# Fitting a minibinder to a BrnT family toxin

The surface covered by this binder is built largely from β-strands, with loops and parts of helices completing the site. It mixes nonpolar side chains with charged ones, and it belongs to a BrnT family toxin from Actinomycetes.

Target sequence: MGFEWPDWAIAHLVGVEPSEVRQVLAASRRWPRPAFDGQVAVLTVWGRTTAGRPLIVVTRQRDDWTWVIIGARALRAEELAQFEEWESGNTA

The starting minibinder, 68 residues long: MSPLERHVRDLRRRPRRMAFNAAGVAETAEQAGEPAYTLDEWLAMSDAELVHELEEYFRKHAPRFSLR

Folding the sequences together gives this model.
């Protein structure tokens, strides 16, 4: 499984380092959440970095073996609440 | 062909991506107290059925992915 970083994707890491994106995508506990804006279907991945930072990483499919990173940011407050609810259901 | 129909056909050629999508939708449905479908059930749907299920998911639950 490989990651591809288009040159422009680094500019779409909003307050997030590339290493943090890799940590989220490698984590054993992550929440894949498909999303669609009416034109583009993406797979978002919600998860925490090793330091515990809750992020959303946005990916597109190019092929089954390659994740194309589009960007990433920290979860917003309402998103974090939803993520924490998901985490509590998963810890049982 | 619509963008979502194209997406479904692309997913059928990408079993790992399909599995991630199915798992994510199922976990969202369970959290919302709604029927959750397994990967096998997704794979058994026709393209039209899967498009319908994804349209409902996107309408009800899909996260915003704006980076700004």
């Amino acid at each position: 499984m490989g990651f591809e970083w288009p040159d422009w994707a680094i500019a779409h890491l909003v307050g997030v380092e590339p290493s943090e994106v890799r940590q989220v995508l490698a984590a054993s506990r992550r929440w894949p959440r498909p999303a669609f804006d009416g034109q583009v279907a993406v797979l978002t991945v919600w998860g925490r970095t090793t330091a515990g930072r809750p992020l959303i990483v946005v990916t597109r499919q190019r092929d089954d073996w390659t994740w194309v990173i589009i960007g990433a940011r920290a979860l917003r407050a309402e998103e974090l609440a939803q993520f924490e609810e998901w985490e509590s259901g998963n810890t049982a | 062909m619509s963008p979502l129909e194209r997406h479904v056909r692309d997913l059928r050629r990408r079993p790992r991506r399909m599995a991630f999508n199915a798992a994510g939708v199922a976990e969202t449905a369970e959290q919302a107290g709604e029927p959750a479908y397994t990967l096998d059930e997704w794979l058994a749907m026709s393209d039209a059925e899967l498009v319908h299920e994804l349209e409902e998911y996107f309408r009800k639950h899909a996260p915003r992915f704006s980076l700004r």

Nothing here is measured: every structure and every effect on binding is a computed prediction. Each mutant is compared with the working design, the best sequence so far.

## 1. Gly24Ile

What happens when Gly24, in the binder's second helix, becomes isoleucine? The mutant is predicted to bind about as well as the start, which remains the working design. Glycine only grazes target Trp31, Pro32 and Pro34, whereas isoleucine rests against both prolines. Binder Asn21 loses its contact with Pro34, however, so gains and losses may cancel.

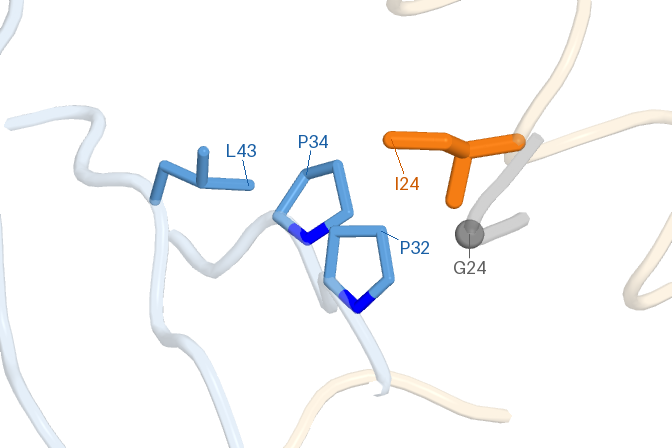
Gly24Ile, with the old residue in gray, the new one in orange and target Pro32, Pro34 and Leu43 in blue. These views use one predicted model apiece and draw its polar contacts as dashes; the description keeps to bonds found in a majority of the models.

## 2. Arg16Met

Does replacing binder Arg16 with uncharged methionine matter? Affinity is expected to stay about level, and arginine is retained. Both residues lie against target Asp64 and Trp65 and hydrogen-bond to Asp64 through the backbone, which suggests that the charge adds little.

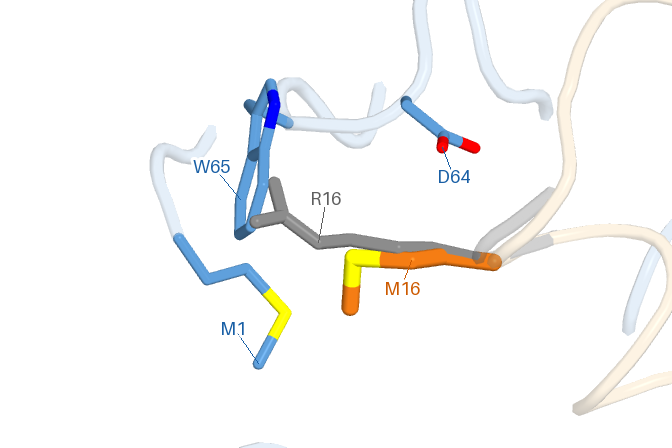
Arg16Met beside target Asp64 and Trp65.

## 3. Phe65Gln

How does glutamine fare in place of Phe65, in the binder's tail? It underperforms in silico. The phenyl ring nestles among target Ala35, Phe36, Asp37, Val42 and Val58, while glutamine keeps only Ala35, and neighboring tail contacts also fall away. A polar amide seems a poor match for this mostly nonpolar patch.

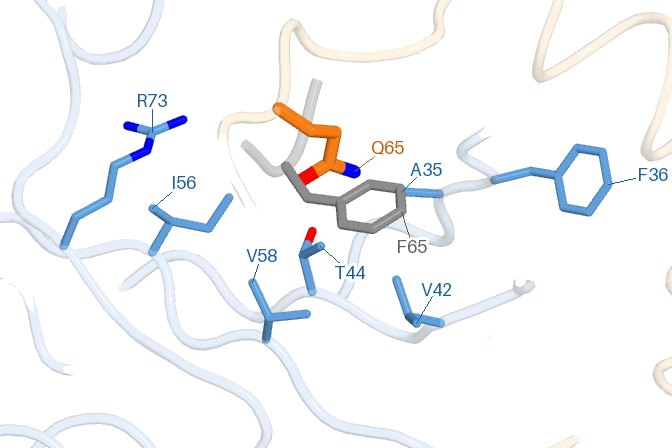
Phe65Gln with target Ala35, Phe36, Val42 and Val58.

## 4. Phe20Asp

What if Phe20, in the binder's second helix, becomes aspartate? This edit is expected to reduce affinity sharply. Phenylalanine leans on target Arg30, Leu43 and Trp67, but the mutant cannot be placed reliably on the target. Aspartate probably gives up nonpolar packing while adding a charge that is costly to bury.

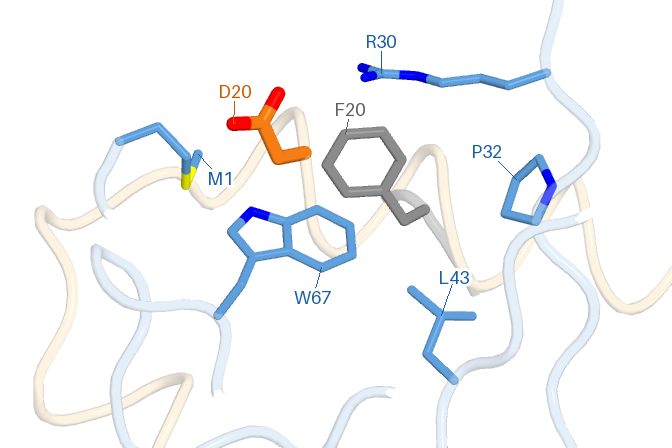
Phe20Asp overlaid on the earlier pose, near target Arg30, Leu43 and Trp67.

## 5. Leu11His

In the binder's first helix, what does histidine do in place of Leu11? The mutant is predicted to bind far worse, and its position on the target is uncertain. Leucine merely brushes target Gln61, so direct contacts do not explain this. It may instead support the binder's own fold.

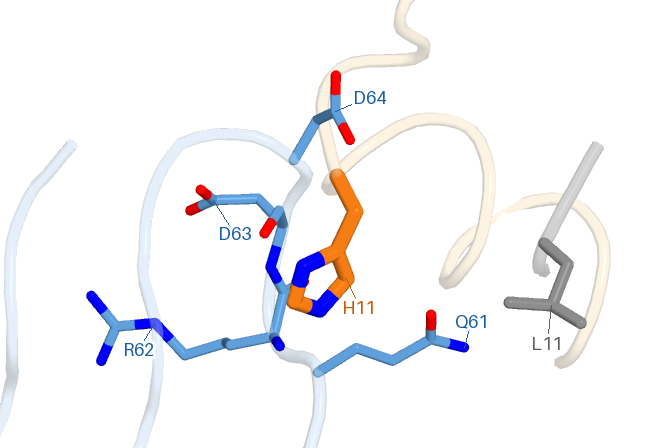
Leu11His overlaid on the earlier pose, near target Gln61 and Asp64.

## 6. Gly24Phe

How does binder position 24 respond to phenylalanine? The edit is expected to hurt badly, and no dependable complex emerges. Since glycine and isoleucine are both tolerated beside target Pro32 and Pro34, the ring likely exceeds the available room.

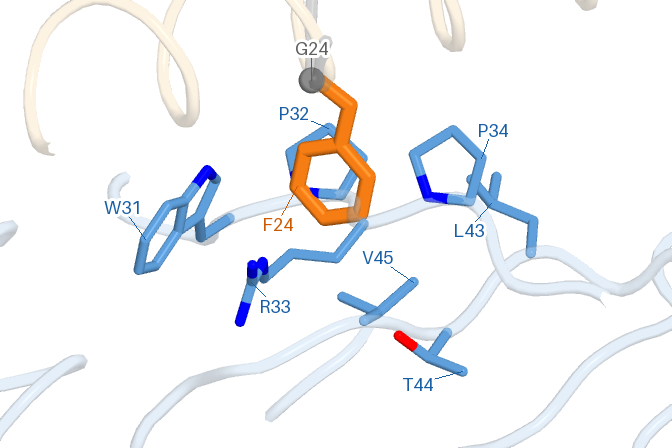
Gly24Phe overlaid on the earlier pose, near target Trp31, Pro32 and Pro34.

## 7. Pro15Tyr

What follows when tyrosine replaces Pro15, at the start of the binder's second helix? The mutant underperforms heavily in silico, with no trustworthy placement. Proline hardly reaches target Asp64, so its value may lie in shaping the backbone where loop turns into helix.

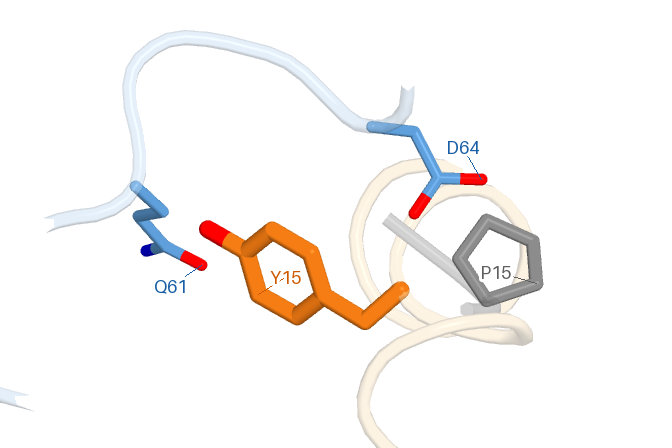
Pro15Tyr overlaid on the earlier pose, near target Gln61 and Asp64.

## 8. Pro15Arg

And with arginine in place of binder Pro15? This mutant is also predicted to bind far worse. Arginine could in principle pair with target Asp64, but no convincing arrangement appears. Similar results from such different side chains point to the loss of proline itself.

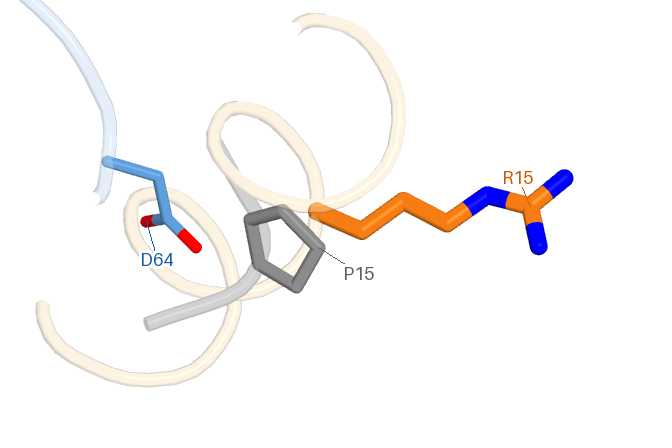
Pro15Arg overlaid on the earlier pose, near target Asp64.

## 9. Pro63Tyr

What does tyrosine do at Pro63, in the binder's tail? It is expected to reduce affinity. Proline tucks against target Arg33, Ala35 and Trp46, whereas the mutant's binding geometry is unresolved. The compact, rigid ring may both fit this spot and steer the tail.

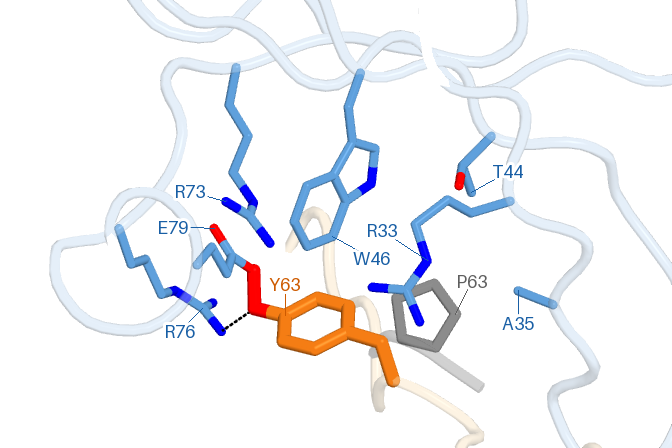
Pro63Tyr with target Arg33, Ala35 and Trp46.

## 10. Gly24Ala

How does alanine compare with glycine at binder position 24? It is expected to enhance affinity, and this mutant becomes the working design. Its methyl group settles onto target Pro32 and Pro34, which glycine only skims. Elsewhere, binder Thr28 gains a hydrogen bond to target Arg33, and target Asp64 trades contacts with binder Arg16 for a salt bridge with binder Arg14.

With isoleucine neutral and phenylalanine strongly disfavored, the gap appears shallow. Alanine may also steady the helix.

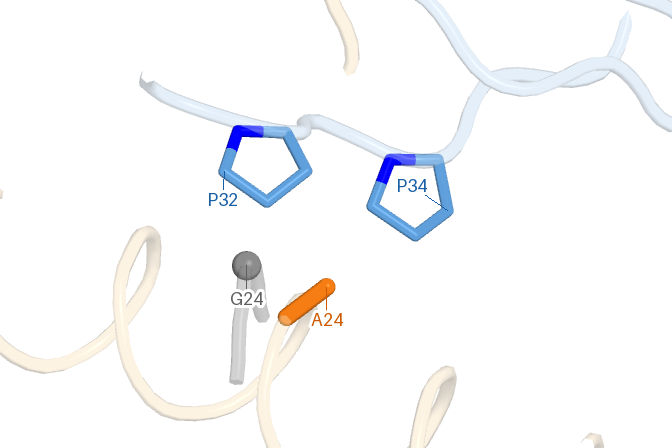
Gly24Ala beside target Pro32 and Pro34.

## 11. Phe65Tyr

What does adding a hydroxyl to binder Phe65 change? The tyrosine mutant is predicted to bind worse. It keeps most of the ring's packing and hydrogen-bonds to target Asp37, but loses target Phe36, and contacts along the binder's second helix also disappear. Accommodating the hydroxyl may cost more than the new bond returns.

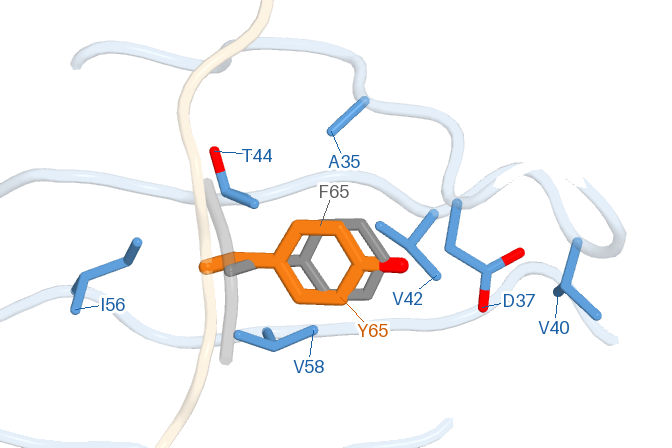
Phe65Tyr with target Ala35, Asp37, Val42 and Val58.

## 12. Phe65Arg

How about arginine in place of binder Phe65? A large drop in affinity is expected. The phenyl ring's fit against target Val42, Val58 and their neighbors gives way to an uncertain complex. Despite nearby target Asp37, glutamine, tyrosine and arginine all suggest that this patch prefers a wholly nonpolar side chain.

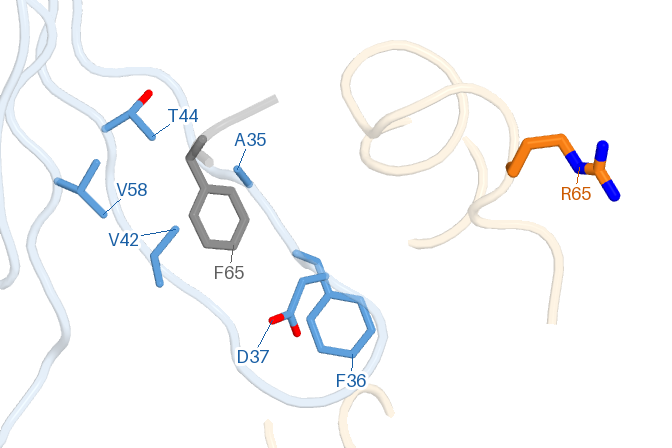
Phe65Arg overlaid on the earlier pose, near target Asp37, Val42 and Val58.

## 13. Asn21Tyr

What comes of changing Asn21, in the binder's second helix, to tyrosine? The mutant outperforms the working design in silico and takes its place. Asparagine scarcely meets target Pro34, while tyrosine lies against it. Aromatic rings often pair well with proline, a plausible source of the gain. Binder Ser66 also gains a backbone hydrogen bond to target Arg76.

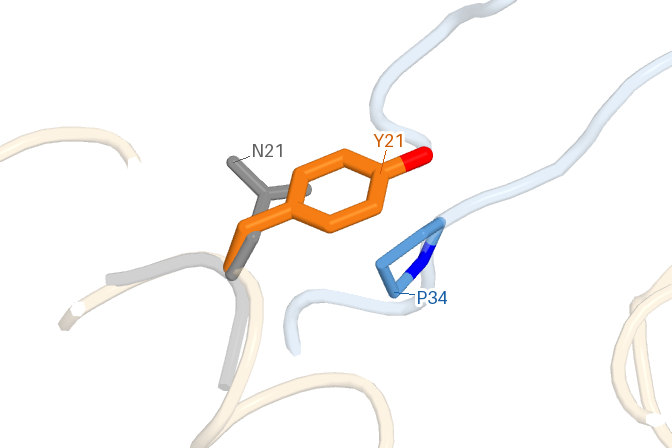
Asn21Tyr beside target Pro34.

## 14. Tyr21Ile

What if that binder tyrosine becomes isoleucine? The edit is expected to hurt greatly, so tyrosine stays. Isoleucine still touches target Pro34, but the binder shifts and its Arg14 no longer packs against target Asp64. Nonpolar contact alone seems insufficient here: a branched side chain may seat the helix differently from a flat ring.

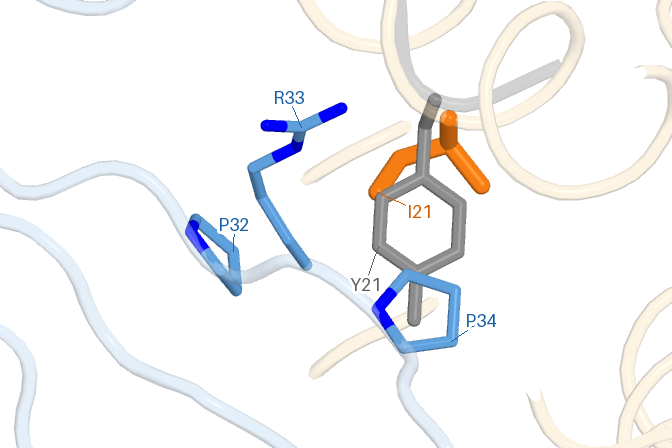
Tyr21Ile near target Pro32, Arg33 and Pro34, with the old binder overlaid on the new pose.

## 15. Arg64Tyr

How does the binder's tail take tyrosine in place of Arg64? The mutant is predicted to bind worse. Arginine lightly touches target Ile56, Arg73 and Glu79. Tyrosine instead rests on target Arg76, which loses its hydrogen bond to the backbone of binder Ser66, apparently a poor trade.

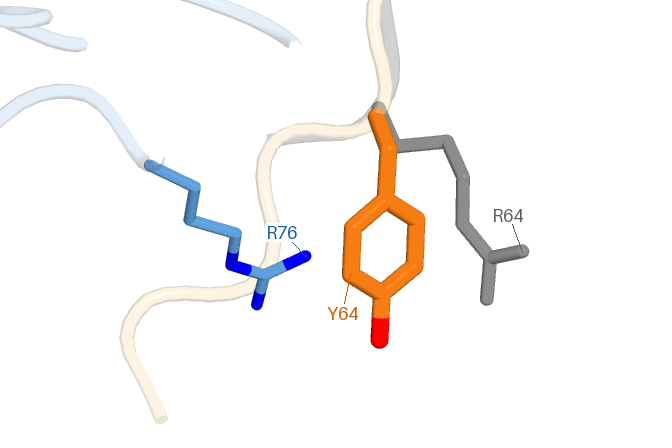
Arg64Tyr beside target Arg76.

## 16. Phe58Val

In the binder's fourth helix, what is the effect of valine at Phe58? It underperforms by a wide margin in silico. Phenylalanine spans target Pro34, Ala35 and Phe36, while valine only just reaches Phe36, and binder Ala62 loses touch with target Ala35. Valine is probably too short to cover this strand.

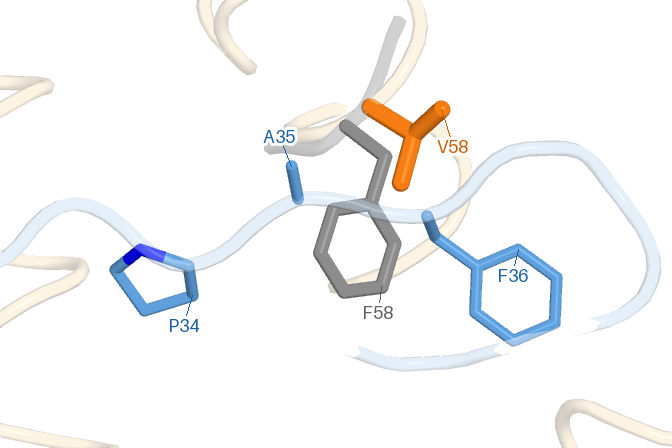
Phe58Val with target Pro34, Ala35 and Phe36.

## 17. Ala29Leu

What does leucine do in place of Ala29, in the binder's second helix? It is expected to help, and the edit joins the working design. Neither residue makes a steady target contact, so the interface offers no explanation. Better packing within the binder is one possibility.

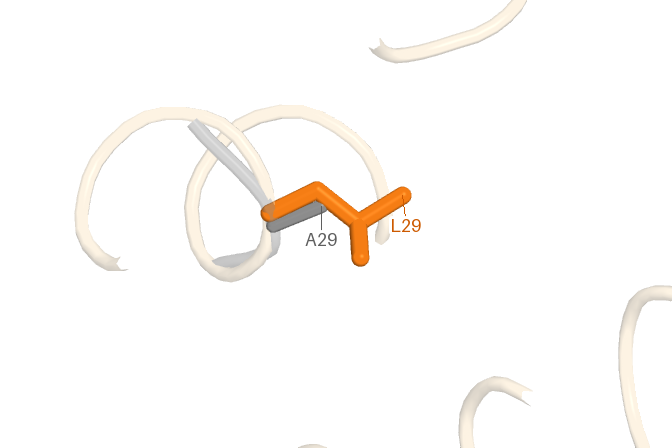
Ala29Leu, with no target residue close enough to draw.

## 18. Thr28Phe

What happens when neighboring binder Thr28 becomes phenylalanine? The mutant is predicted to bind far worse and is set aside. Threonine hydrogen-bonds to target Arg33, while the mutant has no reliable placement. A phenyl ring cannot form that bond and may crowd the interface.

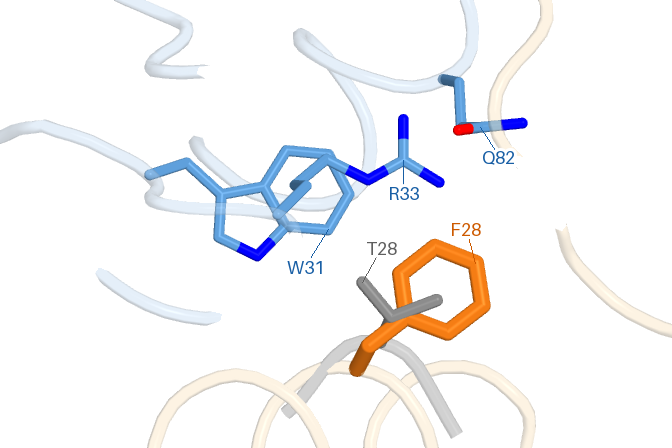
Thr28Phe with target Trp31, Arg33 and Gln82.

## What this target wants from a binder

The best design overall carries Asn21Tyr, Gly24Ala and Ala29Leu, and is predicted to bind far better than the start.

Its sequence: MSPLERHVRDLRRRPRRMAFYAAAVAETLEQAGEPAYTLDEWLAMSDAELVHELEEYFRKHAPRFSLR

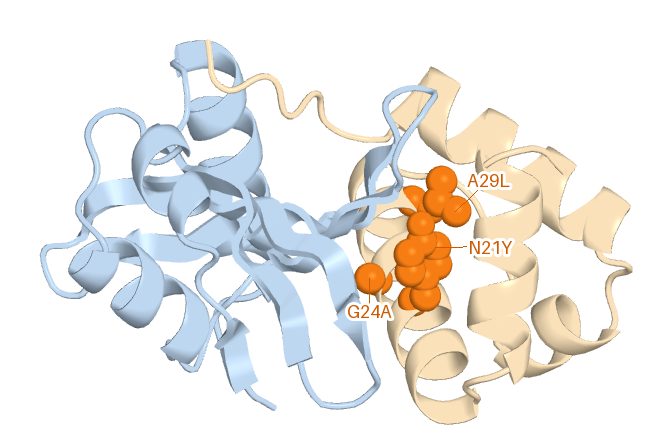
The whole final complex, with the target in pale blue, the binder in pale orange and side chains that differ from the start as orange spheres.

The predictions favor close coverage of the target strand from Pro32 to Phe36. On the binder, that means small Ala24, aromatic Tyr21 and Phe58, and Thr28 as a hydrogen-bond partner for target Arg33. They also favor binder Phe20 against target Pro32 and Leu43, and binder Phe65 on the patch around target Val42 and Val58. Binder Pro63 and Arg64 are preferred in the tail, while Leu11, Pro15 and Leu29 may act through the binder's own shape.

The predictions disfavor aspartate at binder position 20, added polarity at 65, large rings at 24 and 28, branched aliphatic replacements for the rings at 21 and 58, and the tested replacements for Pro15 and Pro63.